A nanobody against a Sciscionella PASTA domain-containing protein

The target sequence, possibly a single domain of this protein: MSHDDRVEVPDVTGLGAVEACGAVRAAGLSPRGPQHAPEPIDGTIIQQDPAPGVSVNIGNDVTLWSDNGRAAQEVLDPDLSTATAPMT

The starting nanobody: DVQLVESGGGLVQPGGSLRLSCAASESISGILLMAWYRQGPGEQRELVAVILSNGGTDYADSVKGRFTISRDNAKNMVYLLMSNLRPEDTAVYYCNRSPYGPWGQGTQVTVSS

In silico complex, binder last:
């Protein structure tokens, strides 16, 4: 049972990508794009995982989706099966 | 809307130090993120440093180890201590909570030999 080095995931949706990644790092966490992509650098963050307020270990990844700046595969929506797990 | 007024800029030689101040018109204690940005001549405005309400910080790679952001929620102040300044740090510096504005007048920092 480990109690040390837990942090709450900050709520970064609605922030610009650069600010969101900065906030995630400032919280002691690691920002990433979906499927191990590099962190987003443009646009506004529209989705994150884990959800805000979730308690995680320091250094844990936080996956961020941006609305328009870095659509490596054109559109964020086509990555639902790979970037955002469908809810059953 | 919170009004933010930047101050503390000036002319400094390379290697010098300055402390920038950002005075907020309203309480910042409930604001998750406060940040410093800068815009150099002919350049896009870029994020320099962020500070969370819990005190966590992060910095652009170009300033890491040289700049320190801090906040004083009781005084509604955010600070940027800049050390070992370089000509590339020449810019108008802005504080804000958002990249979308509104932006204040900023404070000019000029690093020149």

The site was a helical stretch of the target, from Val18 to Ala27, and the loops around Pro10, Leu15 and Thr44. Residues are numbered sequentially along each chain, without an antibody scheme. All structures and binding effects here were computed rather than measured.

The starting nanobody served as the template, the design on which changes were made. The first variant combined L32R and D58M. Binder Leu32, in CDR1, grazed target Asp11, while Asp58, in CDR2, lay against target Gly22 and Ala26 and formed a salt bridge with Arg25. Predicted affinity decreased, and no reliable pose emerged. Methionine cannot form that bridge, which may have contributed.

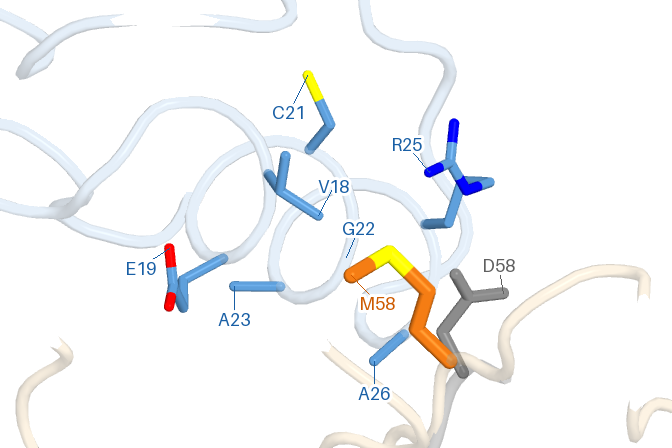
D58M overlaid on the template's pose near target Gly22, Arg25 and Ala26, with the old side chain gray, the new one orange and target residues blue. In every panel, a dashed line is a polar contact in that particular model; the text follows the consensus of the predictions, so the two can differ.

Next came L33V and D58I. Binder Leu33 had rested on target Glu19 and Ala23, and Asp58 had paired with Arg25. The changes were expected to hurt, and the binder's placement became uncertain. Again, the missing charge was a plausible cause.

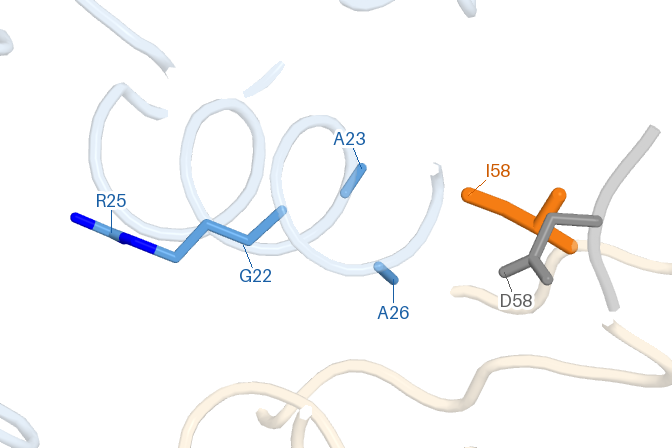
D58I beside target Gly22, Ala23, Arg25 and Ala26.

L33M, D58E and P99K altered those same positions plus CDR3's Pro99, which lay against target Glu19. Predicted affinity fell, with no dependable pose. Glutamate kept the charge but reaches farther, so either geometry mattered or the accompanying changes did the damage.

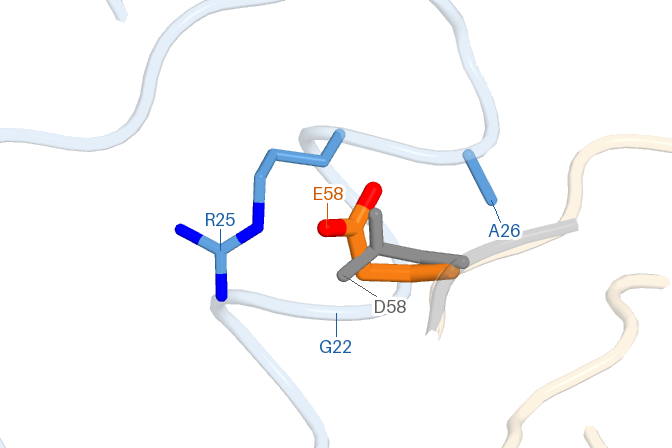
D58E on the template's pose, near target Gly22, Arg25 and Ala26.

L32H, G56R and P99L replaced residues that brushed target Asp11, brushed Ala26 and leaned on Glu19, respectively. This variant was expected to hurt binding and could not be placed reliably. The old contacts did not reveal why.

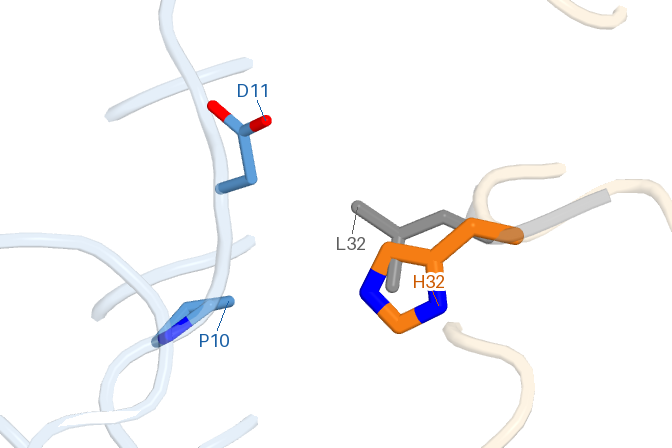
L32H on the template's pose, near target Pro10 and Asp11.

Another variant joined L32E, L33V and G56P. Binder Leu32 and Gly56 had only skimmed target Asp11 and Ala26, while Leu33 sat on Glu19 and Ala23. Predicted affinity increased, and this became the template. Glu32 now met target Pro10, Val33 touched Leu15 and Ala23, and Pro56 rested on Ala26. Binder Tyr100, already hydrogen-bonded to target Thr44, also settled against it. Closer packing may have helped, though no single change could take the credit.

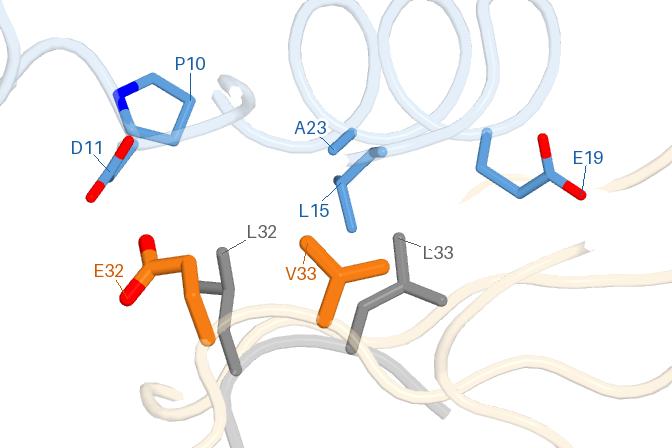
L33V and L32E among target Pro10, Asp11, Leu15, Glu19 and Ala23.

V33L and L52I followed. Binder Val33 had touched target Leu15 and Ala23, and Leu52 had covered Ala23, Ala26 and Ala27. Predicted affinity dropped sharply, leaving no trustworthy pose. Both changes preserved hydrophobic character, and the contacts offered no explanation.

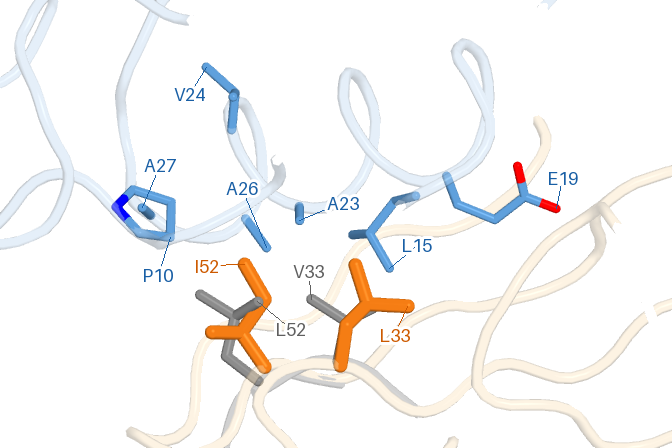
L52I and V33L on the template's pose, near target Leu15, Ala23, Ala26 and Ala27.

L52Y, P56L and Y100F came together. Binder Leu52 had covered the target's alanine patch, and Pro56 its Ala26. Tyr100 had lain against target Gly16 and Thr44, with hydrogen bonds to Thr44 and the backbone of Gly43 and Thr44. The combination was expected to hurt greatly, and its pose was unresolved. Phenylalanine lacks tyrosine's hydrogen-bonding hydroxyl, and a ring at 52 may have crowded the helix.

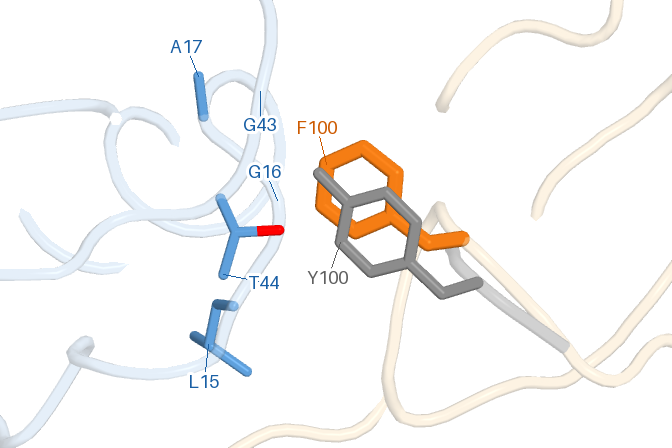
Y100F on the template's pose, near target Gly16, Gly43 and Thr44.

With V33L, L52S and T57A, the affected contacts were Val33's with target Leu15 and Ala23, Leu52's with the alanines, and Thr57's faint one with Ala26. A large decrease in predicted affinity followed, without a settled pose. Small, polar serine would probably cover the alanines' methyl groups poorly.

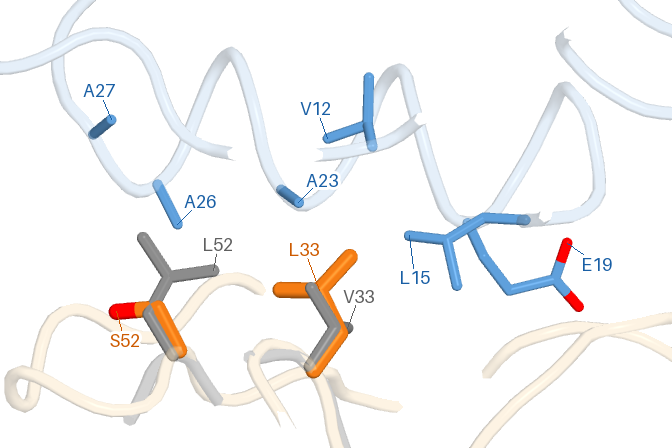
V33L and L52S on the template's pose, near target Leu15, Ala23, Ala26 and Ala27.

V33L was then paired with D58K. Binder Val33 had contacted target Leu15 and Ala23, and Asp58 had bridged to Arg25. The pair was expected to hurt badly, and placement was unreliable. Lysine would put a positive charge beside the arginine, plausibly turning attraction into repulsion.

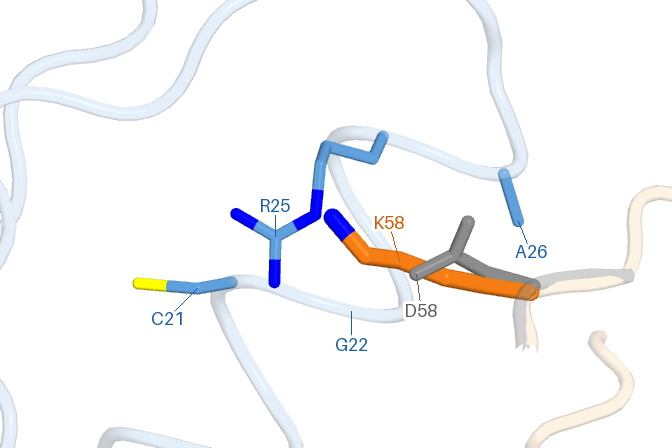
D58K on the template's pose, near target Gly22, Arg25 and Ala26.

L52V and R97L changed the residue over the target's alanines and a CDR3 arginine that grazed target Leu15. Predicted affinity decreased steeply, and no clear pose remained. Valine may have been too short to span the patch, although the arginine's loss could also have mattered.

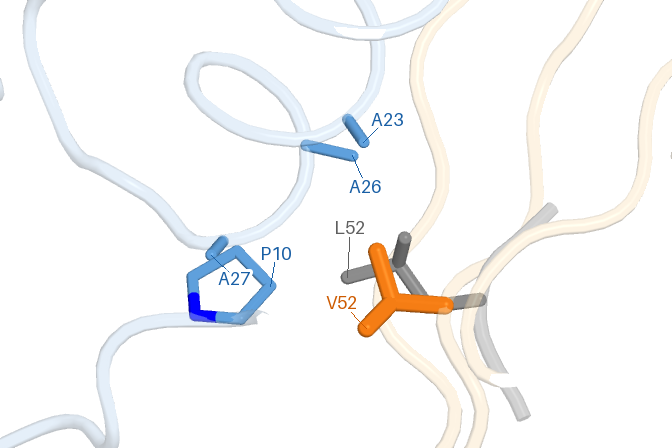
L52V beside target Pro10, Ala23, Ala26 and Ala27.

In L52T, P56D and P99N, the old residues had touched the target's alanine patch, its Ala26, and its Gly16 and Glu19, respectively. These changes were expected to hurt severely, with the arrangement left uncertain. Each put a polar group where a nonpolar side chain had packed, a likely cost.

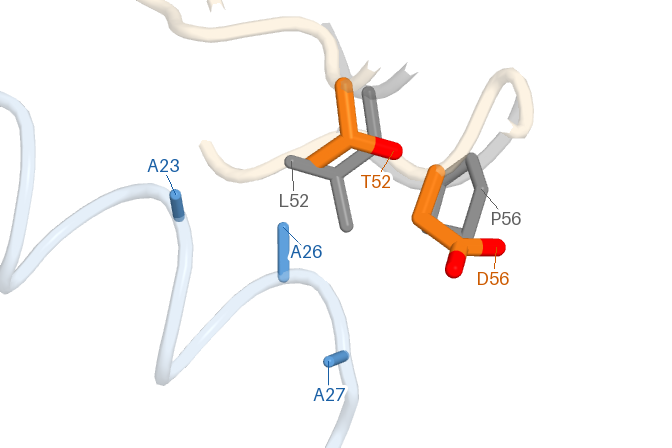
L52T and P56D beside target Ala23, Ala26 and Ala27.

E32L and P99K replaced a glutamate lying on target Pro10 and a proline lying on Gly16 and Glu19. Predicted affinity was much lower, and no credible pose appeared. Although lysine might have paired with Glu19, proline's compact, rigid ring may have suited the loop better.

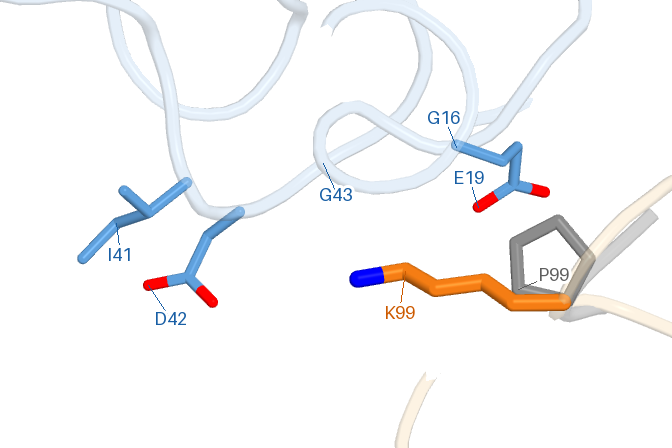
P99K near target Gly16, Glu19, Asp42 and Gly43.

Then came L52I and P56G, where binder Leu52 had spanned the target's alanines and Pro56 had touched Ala26. The changes were expected to help, and the variant became the template. Ile52 covered the same alanines, Gly56 only skimmed Ala26, and binder Tyr100 stopped packing against target Thr44 but kept its hydrogen bond. The contacts did not explain the gain, though glycine's flexibility might have let CDR2 accommodate the branched isoleucine.

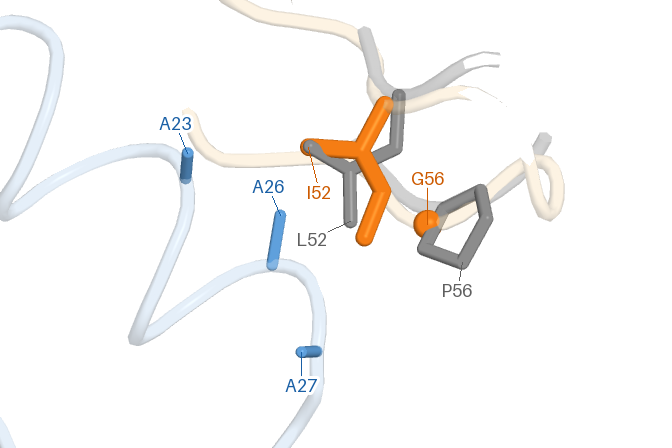
L52I and P56G beside target Ala23, Ala26 and Ala27.

S29A and E32L altered a serine with no lasting target contact and the glutamate on target Pro10. Predicted affinity decreased. Ala29 likewise made no lasting contact and Leu32 still reached Pro10, but binder Tyr100 lost touch with target Gly16. The effect may therefore have been indirect.

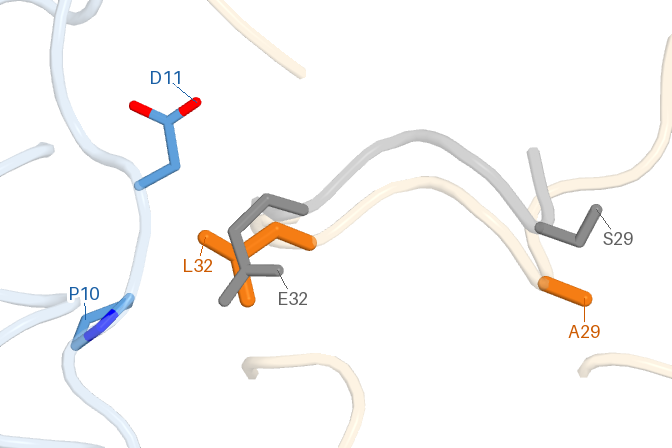
E32L and S29A, with target Pro10 and Asp11.

I52E, P99Y and Y100Q replaced the isoleucine over the target's alanines, the proline on its Glu19, and the tyrosine that touched its Gly16 and hydrogen-bonded to Thr44. This set was expected to hurt heavily and gave no reliable pose. A charge against methyl groups, added bulk at 99 and the lost ring at 100 were all plausible causes.

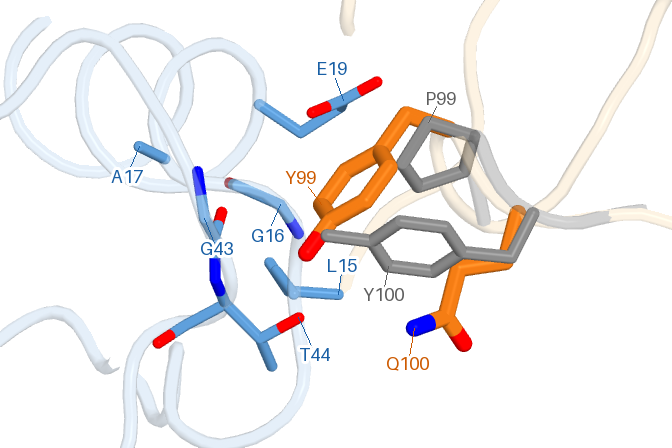
P99Y and Y100Q on the template's pose, near target Gly16, Glu19, Gly43 and Thr44.

V33I and G56L enlarged residues that had touched target Leu15 and Ala23 and grazed Ala26, respectively. Predicted affinity plunged, and the pose was in doubt. Isoleucine may have fitted poorly, or leucine may have strained the CDR2 turn.

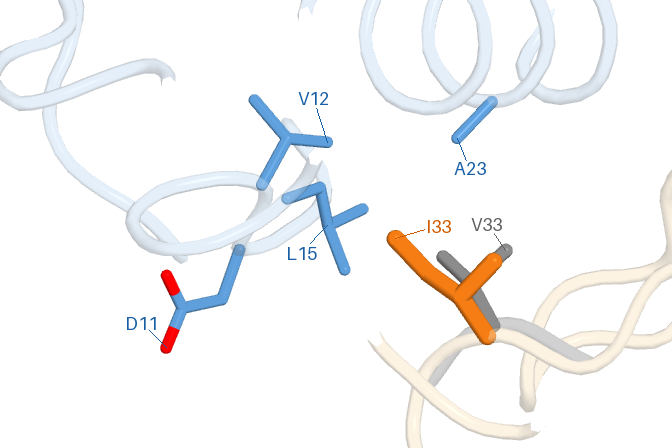
V33I on the template's pose, near target Asp11, Val12, Leu15 and Ala23.

V33L was also combined with G101N. Binder Val33 had rested on target Leu15 and Ala23, while Gly101 had no lasting target contact. Predicted affinity increased, making this the template. Leu33 kept valine's contacts and reached target Glu19 too, while Asn101 made no steady contact. Fuller packing may have helped, but an indirect contribution from Asn101 could not be excluded. The earlier V33L variants had all carried Pro56, suggesting that context mattered.

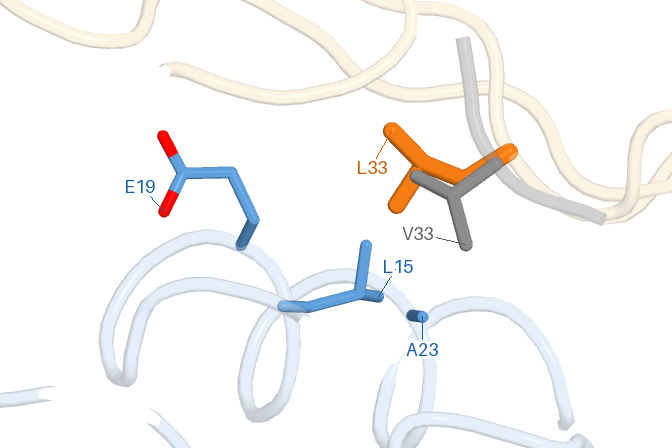
V33L beside target Leu15, Glu19 and Ala23.

That variant was the best overall, differing from the start by L32E, L52I and G101N. Its predicted affinity was far higher, and its interface was modelled with confidence.

Its sequence: DVQLVESGGGLVQPGGSLRLSCAASESISGIELMAWYRQGPGEQRELVAVIISNGGTDYADSVKGRFTISRDNAKNMVYLLMSNLRPEDTAVYYCNRSPYNPWGQGTQVTVSS

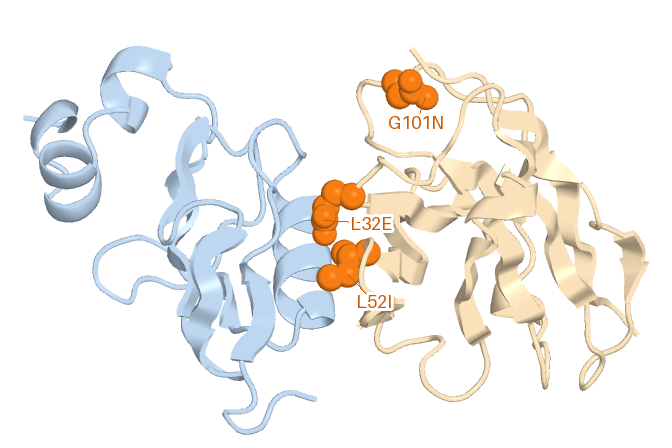
The final complex, with the target pale blue, the binder pale orange and side chains that differ from the start as orange spheres.

For this target, the predictions favored aliphatic side chains over the helix: binder Ile52 on target Ala23, Ala26 and Ala27, and Leu33, or in some settings valine, on Leu15 and Ala23. Around them, they favored binder Asp58 paired with target Arg25, Tyr100 hydrogen-bonded to Thr44, compact Pro99 against Glu19, and Glu32 beside Pro10. The binder's framework contributed too, although it was never varied: Tyr37 hydrogen-bonded to target Glu19, while Leu47 and Val50 covered Val18 and Gly22.

The predictions disfavored polar, shortened or aromatic side chains at binder position 52, anything but glycine or proline among the residues tried at 56, and every tested replacement of Asp58, Pro99 or Tyr100. Because changes always came in groups, these preferences were inferences from combinations, and even conservative swaps appeared to depend on their neighbors.